Target, an R3H domain-containing nucleic acid-binding protein from an unclassified Spiroplasma: MLDVKDLNLNFNIFEFILILENLLHTYISRKFQNDFKITIGFNYSEAMLLESLRKIANKVLLSQKDYILPVMNKSQRKLVHKGILKFQNLISKSIGPENARQIIIKYSTKK

Starting antibody Fv, with each chain numbered sequentially: VH: QVQLQQSGAELVKPGASVKISCKASGYTDDDALINWVKQRPGKGLEWIGQIDLEEGITNYNGKFKGKATLTADKSSSTAYMQFSSLTSEDSAVYFCARGDIEDPDADDYWGQGTTLTVSS VL: DIQMTQTTSSLSASLGDRVSISCRASQDVKEIVNWYQQKPDGTVKLLIHYAKYLHSGVPSRFSGSGFGTDYSLTITNLEQEDIATYFCQQGITFPRTFGAGTKLEIK

Structure prediction before any mutation:
């Protein structure tokens, strides 16, 4: 098991999970010569989720580009949506079926 | 299935205050956003503001800030909108509408509307 | 504030027809556009959210499209029950704003 604390000093956990999913996808797809989609179910604490969200929110505010979060369960998505509701210049939406449901964070010019 | 039941029609004099209620029923446990919308004949729809029933976080249209006050009672799943210093321009039908927290910009359930008449 | 413009205030069509209702935003709304139906009795329901996604329980003869500033609602195989006023709404910024509405009548 990879220790995310040491690897994530400069990365947030969402970016790490997305990178890891891509690496696993590439490895498994080459090994079995098939296109497998890999999703990692991570058990975030509330504090970890909200701190990682703050970092992504700041990244979206600076870049003004949409950001798609990793797959997460309904209770985790609810915390993300409530966190984004407090930002004047961000909006969030859930997309996809329940087993692959992701949140898009979008830049907005809220007043 | 969610239903939003609004309080009944109001006939009031200029300068008065009124409080309109919106009770959500048939459904629990979602963090609902309650939006309030004004509809005057020929003036279309105007968004007044929204309130989160769980935490009471509010956002107002600047046109209505100071005019309308949004509150919520989580235990009864009821949102309230209070107007002060009413004028004839406040005569309208007022809707409450609910959005799912995962789709917070859209309202998937609407109340029946409350007609407010401000008459001298 | 973002203005949402529905230039057609009234539209008349026959049963079975296909109609499209246009909505233009004063600036890019990044597909955060919703469509509502208000029946003559005043009841309101959501038809389309996020520009193109059909809300649960809405007949598939309704569809939405668009991006940037230009959006449309399309209704195929018009039925008598489609007599209503249709509103677009942007949700990307506060205050949320609505189009003035397009009233659909069946001749």
């Amino acid at each position: 098991m990879l220790d995310v604390k040491d690897l994530n000093l400069n990365f947030n956990i969402f970016e790490f999970i997305l990178i890891l999913e891509n690496l696993l996808h590439t490895y498994i797809s080459r090994k079995f010569q098939n296109d497998f989609k890999i999703t990692i179910g991570f058990n975030y604490s509330e504090a970890m989720l909200l701190e990682s969200l703050r970092k992504i929110a700041n990244k979206v505010l600076l870049s003004q580009k949409d950001y798609i979060l990793p797959v997460m369960n309904k209770s985790q998505r609810k915390l993300v949506h409530k966190g984004i509701l407090k930002f004047q210049n961000l909006i969030s939406k859930s997309i996809g079926p329940e087993n692959a449901r992701q949140i898009i964070i979008k830049y907005s010019t809220k007043k | 299935q969610v239903q939003l039941q609004q309080s009944g029609a109001e006939l009031v004099k200029p300068g008065a205050s009124v409080k309109i209620s919106c009770k959500a029923s048939g459904y629990t446990d979602d963090d609902a956003l309650i939006n309030w919308v004004k509809q005057r004949p020929g003036k279309g729809l105007e968004w007044i503001g929204q309130i989160d029933l769980e935490e009471g976080i509010t956002n107002y249209n600047g046109k209505f800030k100071g005019k309308a006050t949004l509150t919520a009672d989580k235990s009864s799943s009821t949102a309230y909108m209070q107007f002060s210093s009413l004028t004839s321009e406040d005569s309208a039908v007022y809707f409450c509408a609910r959005g799912d927290i995962e789709d917070p910009d859209a309202d998937d359930y609407w109340g029946q509307g409350t007609t407010l008449t401000v008459s001298s | 504030d973002i203005q949402m413009t529905q230039t057609t205030s009234s539209l008349s069509a026959s049963l079975g027809d296909r109609v499209s209702i246009s909505c233009r935003a004063s600036q890019d709304v990044k597909e955060i556009v919703n469509w509502y139906q208000q029946k003559p009795d005043g009841t309101v329901k959501l038809l389309i959210h996020y520009a193109k996604y059909l809300h649960s329980g809405v007949p598939s003869r309704f569809s939405g499209s668009g991006f940037g500033t230009d959006y449309s609602l399309t209704i195929t195989n018009l039925e008598q029950e489609d007599i209503a006023t249709y509103f677009c709404q942007q949700g990307i910024t506060f205050p949320r704003t609505f189009g003035a509405g397009t009233k659909l009548e069946i001749k």

All structures and binding changes here are computed predictions, not laboratory measurements.

## Variant 1

Q: What verdict would you give VH E55->Y/I101->S with VL I32->K/F94->E?

A: Very unfavourable; predicted binding falls far below the starting design, our first reference. No reliable pose emerges. Serine probably gives up the packing of VH I101 against target H81, K82 and L85, while VL K32 brings positive charge to a spot beside target K93 and K106.

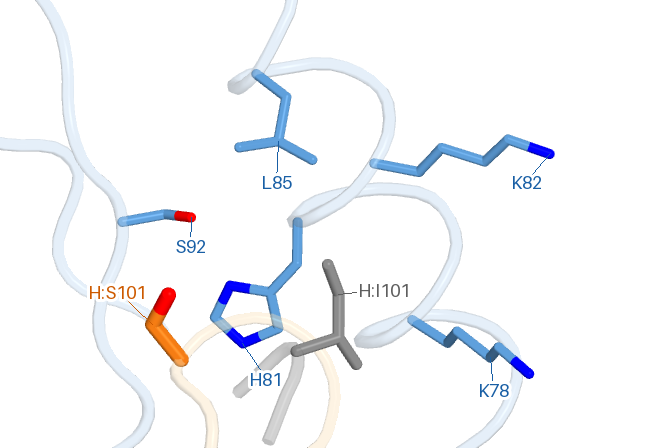
VH I101->S near target H81, K82 and L85, with the old side chain gray, the new one orange and target residues blue. The close-ups each come from a single predicted structure, whose polar contacts are dashed; the text follows the consensus of the predictions, so the two can differ.

## Variant 2

Q: Does VH D29->S/E54->Q/E102->F/D105->L reduce the binder's hold?

A: Yes, the predicted hold is greatly reduced, and the binder's placement becomes uncertain. In the reference, VH E102 forms salt bridges with target R77 and R101, and VH D105 with target K93. Removing so much negative charge probably suits this basic surface poorly.

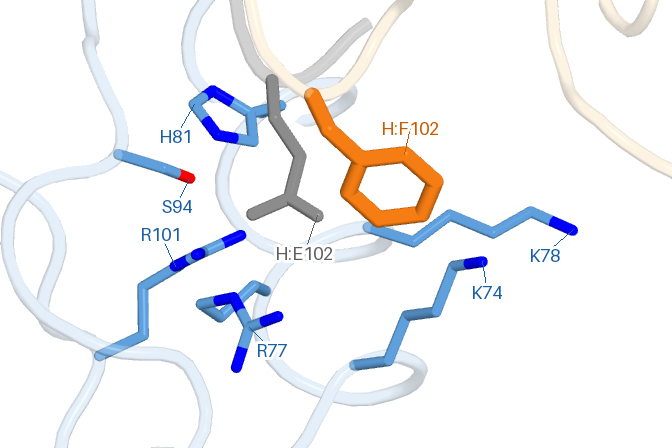
VH E102->F near target R77, H81, S94 and R101.

## Variant 3

Q: What would you expect from VH I101->L with VL F94->Y?

A: Expect weaker binding. VH L101 keeps isoleucine's contact with target K82 but loses H81 and L85, suggesting that shape matters as well as hydrophobicity. VL Y94 now rests against target I91, while VH D105 loses its contact there.

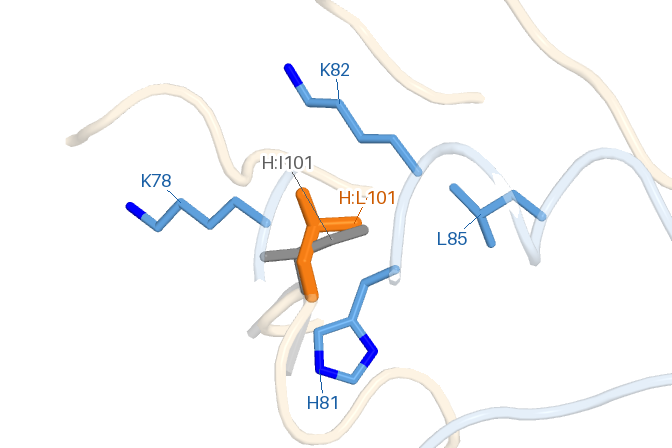
VH I101->L near target H81, K82 and L85.

## Variant 4

Q: What is your verdict on VH D29->V with VL Y50->L/F94->V/P95->L?

A: Unfavourable; predicted binding goes down. VH position 29 loses its backbone hydrogen bond to target K78, and the smaller VL L50 reaches target K93 but no longer I95. VL V94 gains target I91, but the pose shifts and the salt bridge from VH E102 to target R101 breaks.

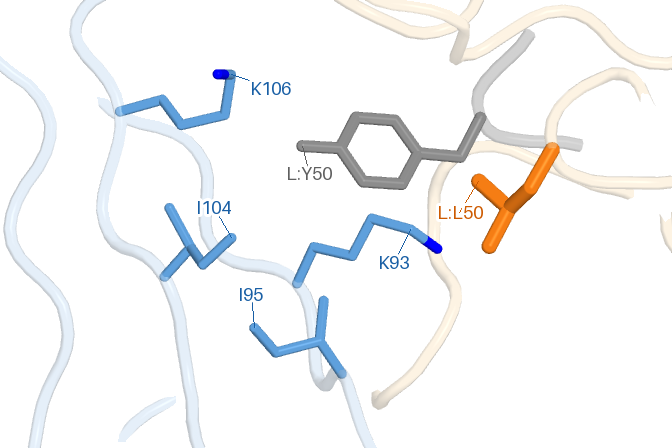
VL Y50->L near target K93 and I95.

## Variant 5

Q: May I ask whether VH D31->E/I101->R loosens the hold?

A: Yes, the modelled hold is far weaker, with no dependable pose. Arginine replaces a hydrophobic side chain beside target K82, so repulsion is plausible. VH E31 keeps its charge, but its extra length may disturb the salt bridges to target K78 and K82.

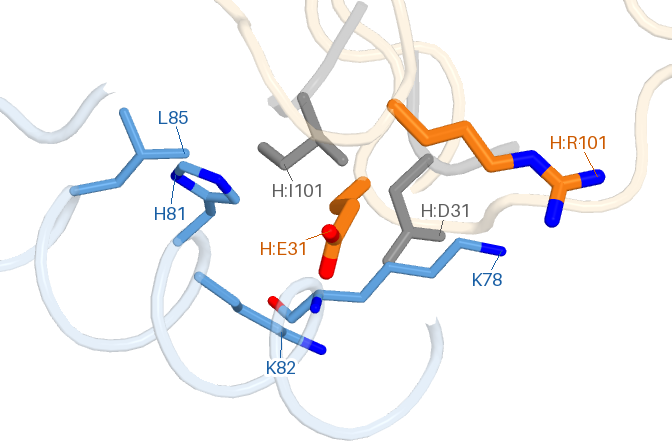
VH D31->E/I101->R near target K78, H81, K82 and L85.

## Variant 6

Q: What would you expect from VH E55->D/E102->L with VL I92->T/F94->Y?

A: Expect much weaker binding. The new contacts cannot be reliably modelled, but leucine cannot replace the salt bridges from VH E102 to target R77 and R101. That is a likely cause, though the other swaps may contribute.

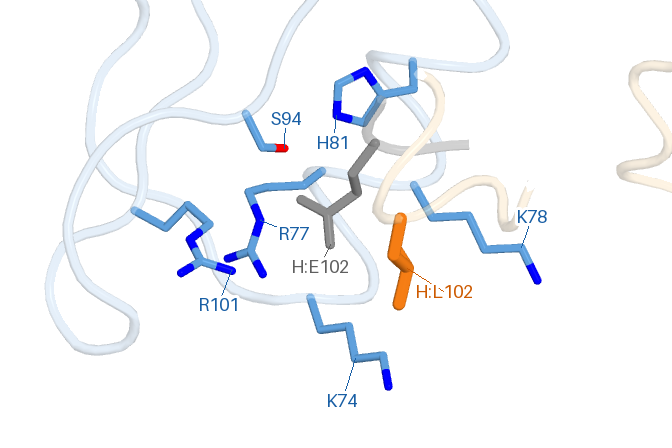
VH E102->L near target R77, S94 and R101.

## Variant 7

Q: What verdict would you give VH E54->D/E102->D?

A: Favourable; predicted binding goes up, and this becomes the reference. Both acids shorten, and the pose shifts. VH D102 keeps the salt bridges to target R77 and R101, adding a hydrogen bond to H81 and packing against K74, R77 and K78. VH D54 pairs with target K82, which glutamate only grazed, and VH E55 pairs with target K86. Shorter acids may seat the binder better against this helix, although salt bridges from VH D103 and VL K30 are lost.

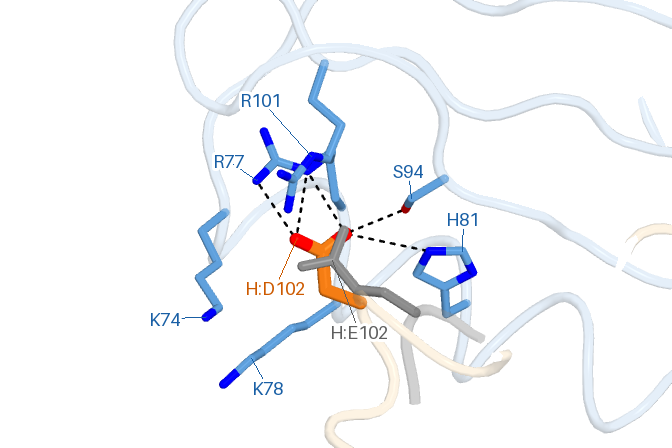
VH E102->D near target K74, R77, K78, H81, S94 and R101.

## Variant 8

Q: Does VH D29->T/L33->N/D105->E with VL Y50->K reduce the hold?

A: Yes, the predicted hold drops sharply, leaving no trustworthy pose. Threonine cannot keep the salt bridge that VH D29 now makes with target K78. VL Y50 lies against target I95 and G96, an uncharged patch that probably suits a ring better than lysine.

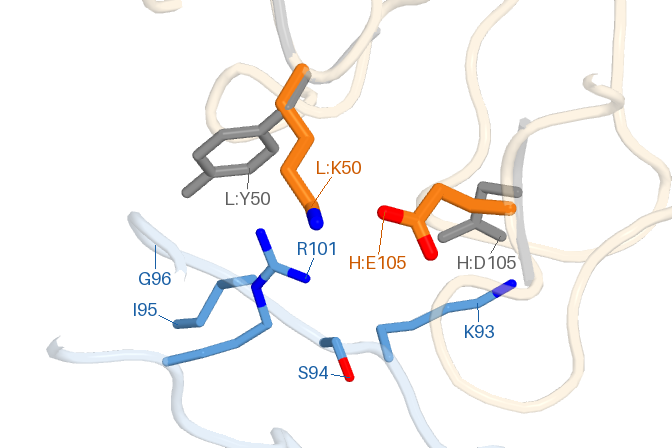
VL Y50->K and VH D105->E, laid onto the reference pose, near target K93, I95 and G96.

## Variant 9

Q: What should we expect from VH I101->H with VL G91->W?

A: Expect binding to weaken. The more polar VH H101 gains a backbone hydrogen bond to target H81 but loses isoleucine's packing against K78 and L85. VL W91 trades a backbone hydrogen bond to target K93 for packing, and VH D102 loses its salt bridge to target R101. Either swap could be responsible.

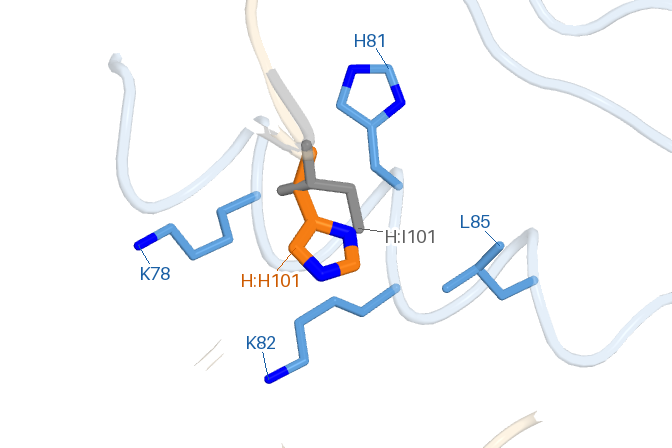
VH I101->H near target K78, H81, K82 and L85.

## Variant 10

Q: How would you judge VH D54->N/I57->M?

A: Unfavourably; computed binding goes down. Neutral VH N54 loses the salt bridge to target K82, whereas VH M57 still covers target L85 and K86. The lost charge seems the likelier cause, though the pose also moves.

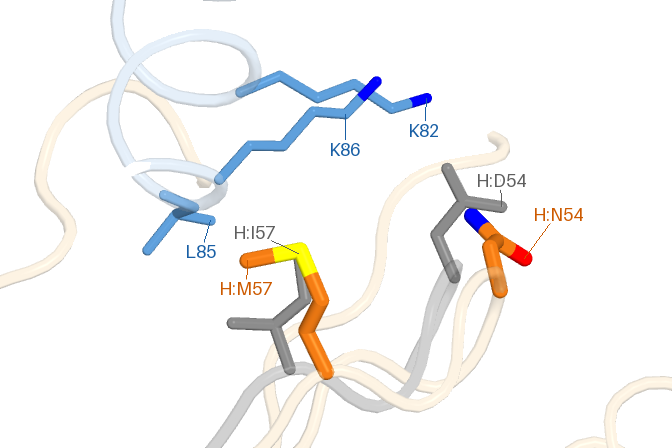
VH D54->N/I57->M near target K82, L85 and K86.

## Variant 11

Q: Does VH D103->H with VL I92->D/T93->D/F94->L loosen the hold?

A: No, the predicted hold becomes firmer, and these swaps join the reference. Where VL I92 only leaned on target K106, aspartate forms salt bridges with K93 and K106, while VH D105 lets go of target K93. VL D93 hydrogen-bonds to target S108, and VL L94 keeps target I91 while adding K110. VH H103 hydrogen-bonds to target R101, where aspartate had no lasting contact. Acids facing the lysines plausibly help, but no swap is tested alone.

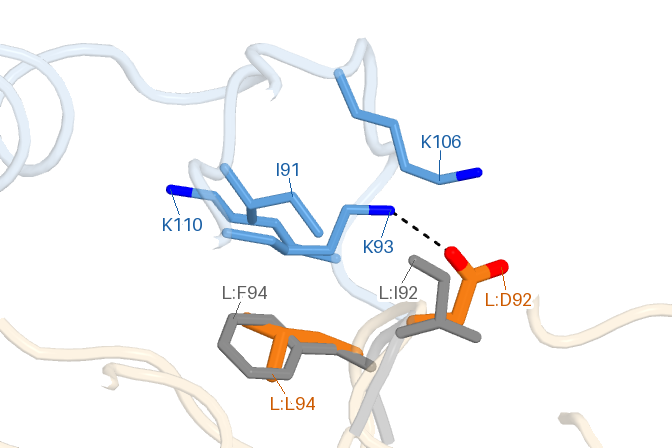
VL I92->D/F94->L near target I91, K93, K106 and K110.

## Variant 12

Q: What would you expect from VH D31->Y/I101->Y with VL Y53->I/D92->Q?

A: Expect weaker binding, probably from lost charge pairing and packing. VH position 31 gives up salt bridges to target K78 and K82, and VL position 92 those to target K93 and K106. VH Y101 retains only target K78, and VL I53 loses tyrosine's contact with target G96 and P97.

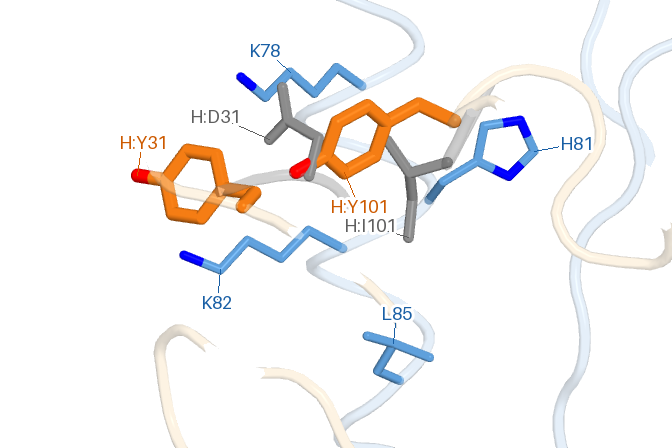
VH D31->Y/I101->Y near target K78, H81, K82 and L85.

## Variant 13

Q: What is your verdict on VH L33->F/I101->Y/D102->P with VL Y53->W?

A: Very unfavourable; predicted binding falls steeply, and no clear pose remains. Proline lacks both the charge that pairs VH D102 with target R77 and R101 and a side chain that can hydrogen-bond to target S94. The bulkier aromatics may also crowd the interface.

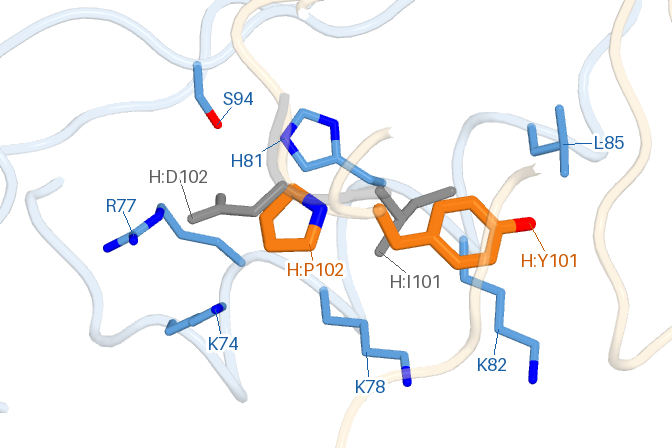
VH I101->Y/D102->P near target R77, H81, L85 and S94.

## Variant 14

Q: May I ask whether VH A32->Y/G99->A with VL K30->R/I32->F reduces the hold?

A: No, the modelled hold is firmer, making this the reference. VL R30 reaches target D66 for a salt bridge that lysine was not making, despite lying near target K93 and K106. VL F32 stays against target K93 and exchanges I95 for I104, while VL D93 gains a salt bridge to target K106. Neither VH swap makes a stable target contact, though indirect effects remain possible.

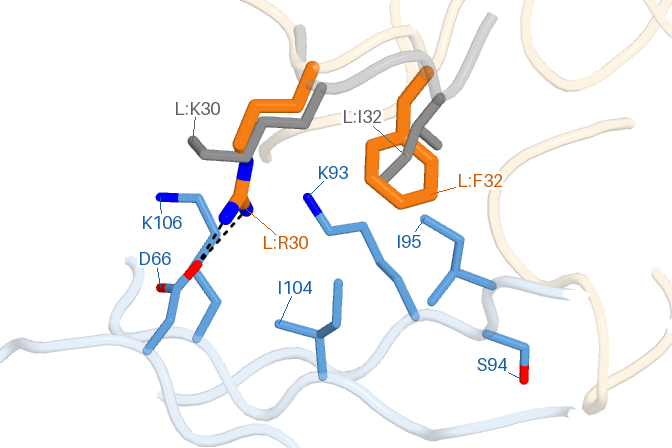
VL K30->R/I32->F near target D66, K93, I104 and K106.

## Variant 15

Q: What should we expect from VH E55->D/I57->Y with VL F32->I/D92->I?

A: Expect weaker binding. The swapped VH residues keep their partners, but VL I32 loses target I104, and VL I92 loses the salt bridge and backbone hydrogen bond to target K93. These reversions are the likelier culprits, although the pose shifts too.

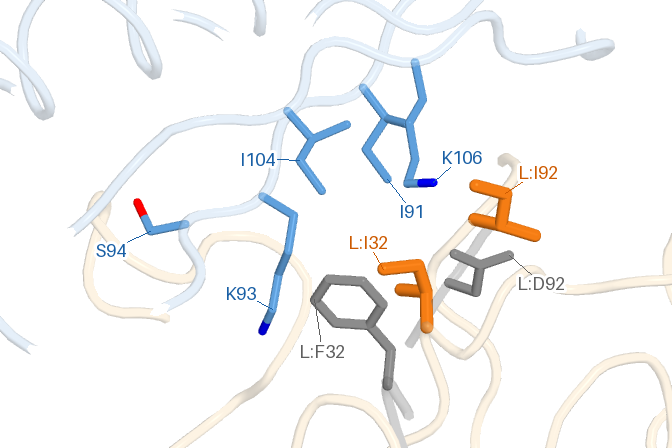
VL F32->I/D92->I near target I91, K93, I104 and K106.

## Variant 16

Q: What verdict would you give VH D29->S/D30->N with VL R30->K/L94->M?

A: Neutral; predicted binding is about flat, and the reference stays. VL K30 still pairs with target D66, so arginine is not essential for that bridge, and VL M94 still covers target I91 and K110. VH N30 loses a salt bridge to target K78, perhaps offset by its new backbone hydrogen bond to K82.

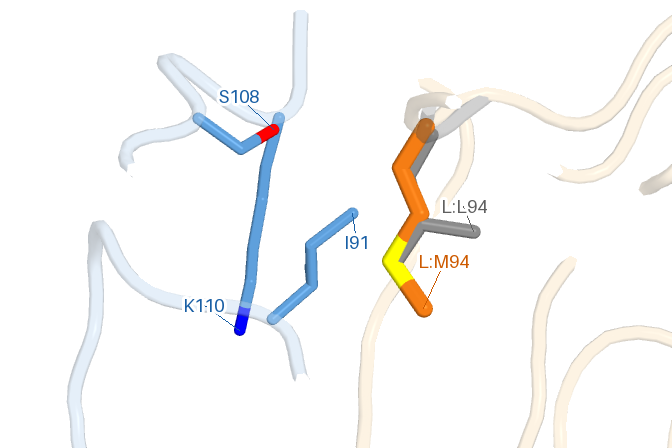
VL L94->M near target I91, S108 and K110.

## Variant 17

Q: Does VH A106->I with VL G91->F reduce the hold?

A: No, the predicted hold is essentially unaffected, and neither swap is kept. VH position 106 has no lasting target contact before or after. VL F91 gains a backbone hydrogen bond to target K93, while VH D102 loses a hydrogen bond to target S94, so small changes may cancel.

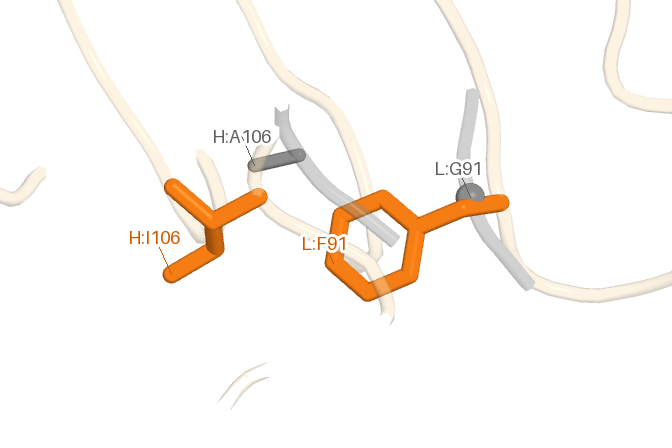
VL G91->F and VH A106->I, with no target residue close enough to draw.

## What the predictions favour

The best design combines variants 7, 11 and 14, and is predicted to bind far better than the start, with a confidently modelled interface.

Its sequence: VH: QVQLQQSGAELVKPGASVKISCKASGYTDDDYLINWVKQRPGKGLEWIGQIDLDEGITNYNGKFKGKATLTADKSSSTAYMQFSSLTSEDSAVYFCARADIDHPDADDYWGQGTTLTVSS VL: DIQMTQTTSSLSASLGDRVSISCRASQDVREFVNWYQQKPDGTVKLLIHYAKYLHSGVPSRFSGSGFGTDYSLTITNLEQEDIATYFCQQGDDLPRTFGAGTKLEIK

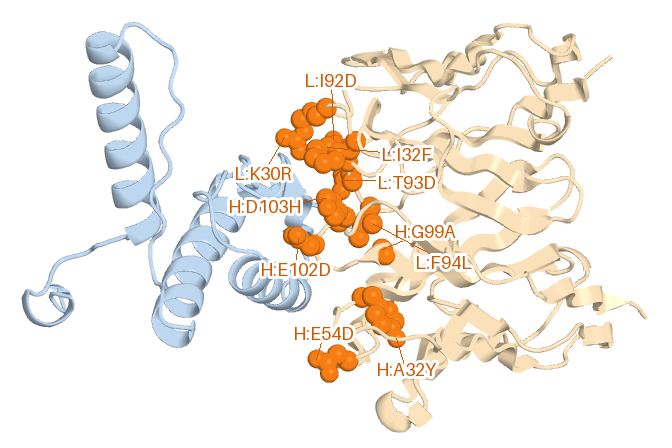
The final complex, with the target pale blue, the binder pale orange and side chains that differ from the start as orange spheres.

The predictions favour acids facing this target's lysines and arginines. Aspartate fits at VH 102 for target R77, R101 and S94, at VH 54 for target K82, and at VL 92 and 93 for target K93 and K106. Acids at VH 30, 31 and 55 meet target K78, K82 and K86, while a basic residue at VL 30 meets target D66.

For packing, they favour isoleucine at VH 101 against the target helix around H81, hydrophobic residues at VH 33 and 57 over target L85, phenylalanine at VL 32 by target I104, and leucine or methionine at VL 94 by target I91.

They argue against replacing VH I101 or removing the charge at VH 102, VH 54 or VL 92. Every variant that does so fares worse, though each carries other swaps, so these preferences remain inferences.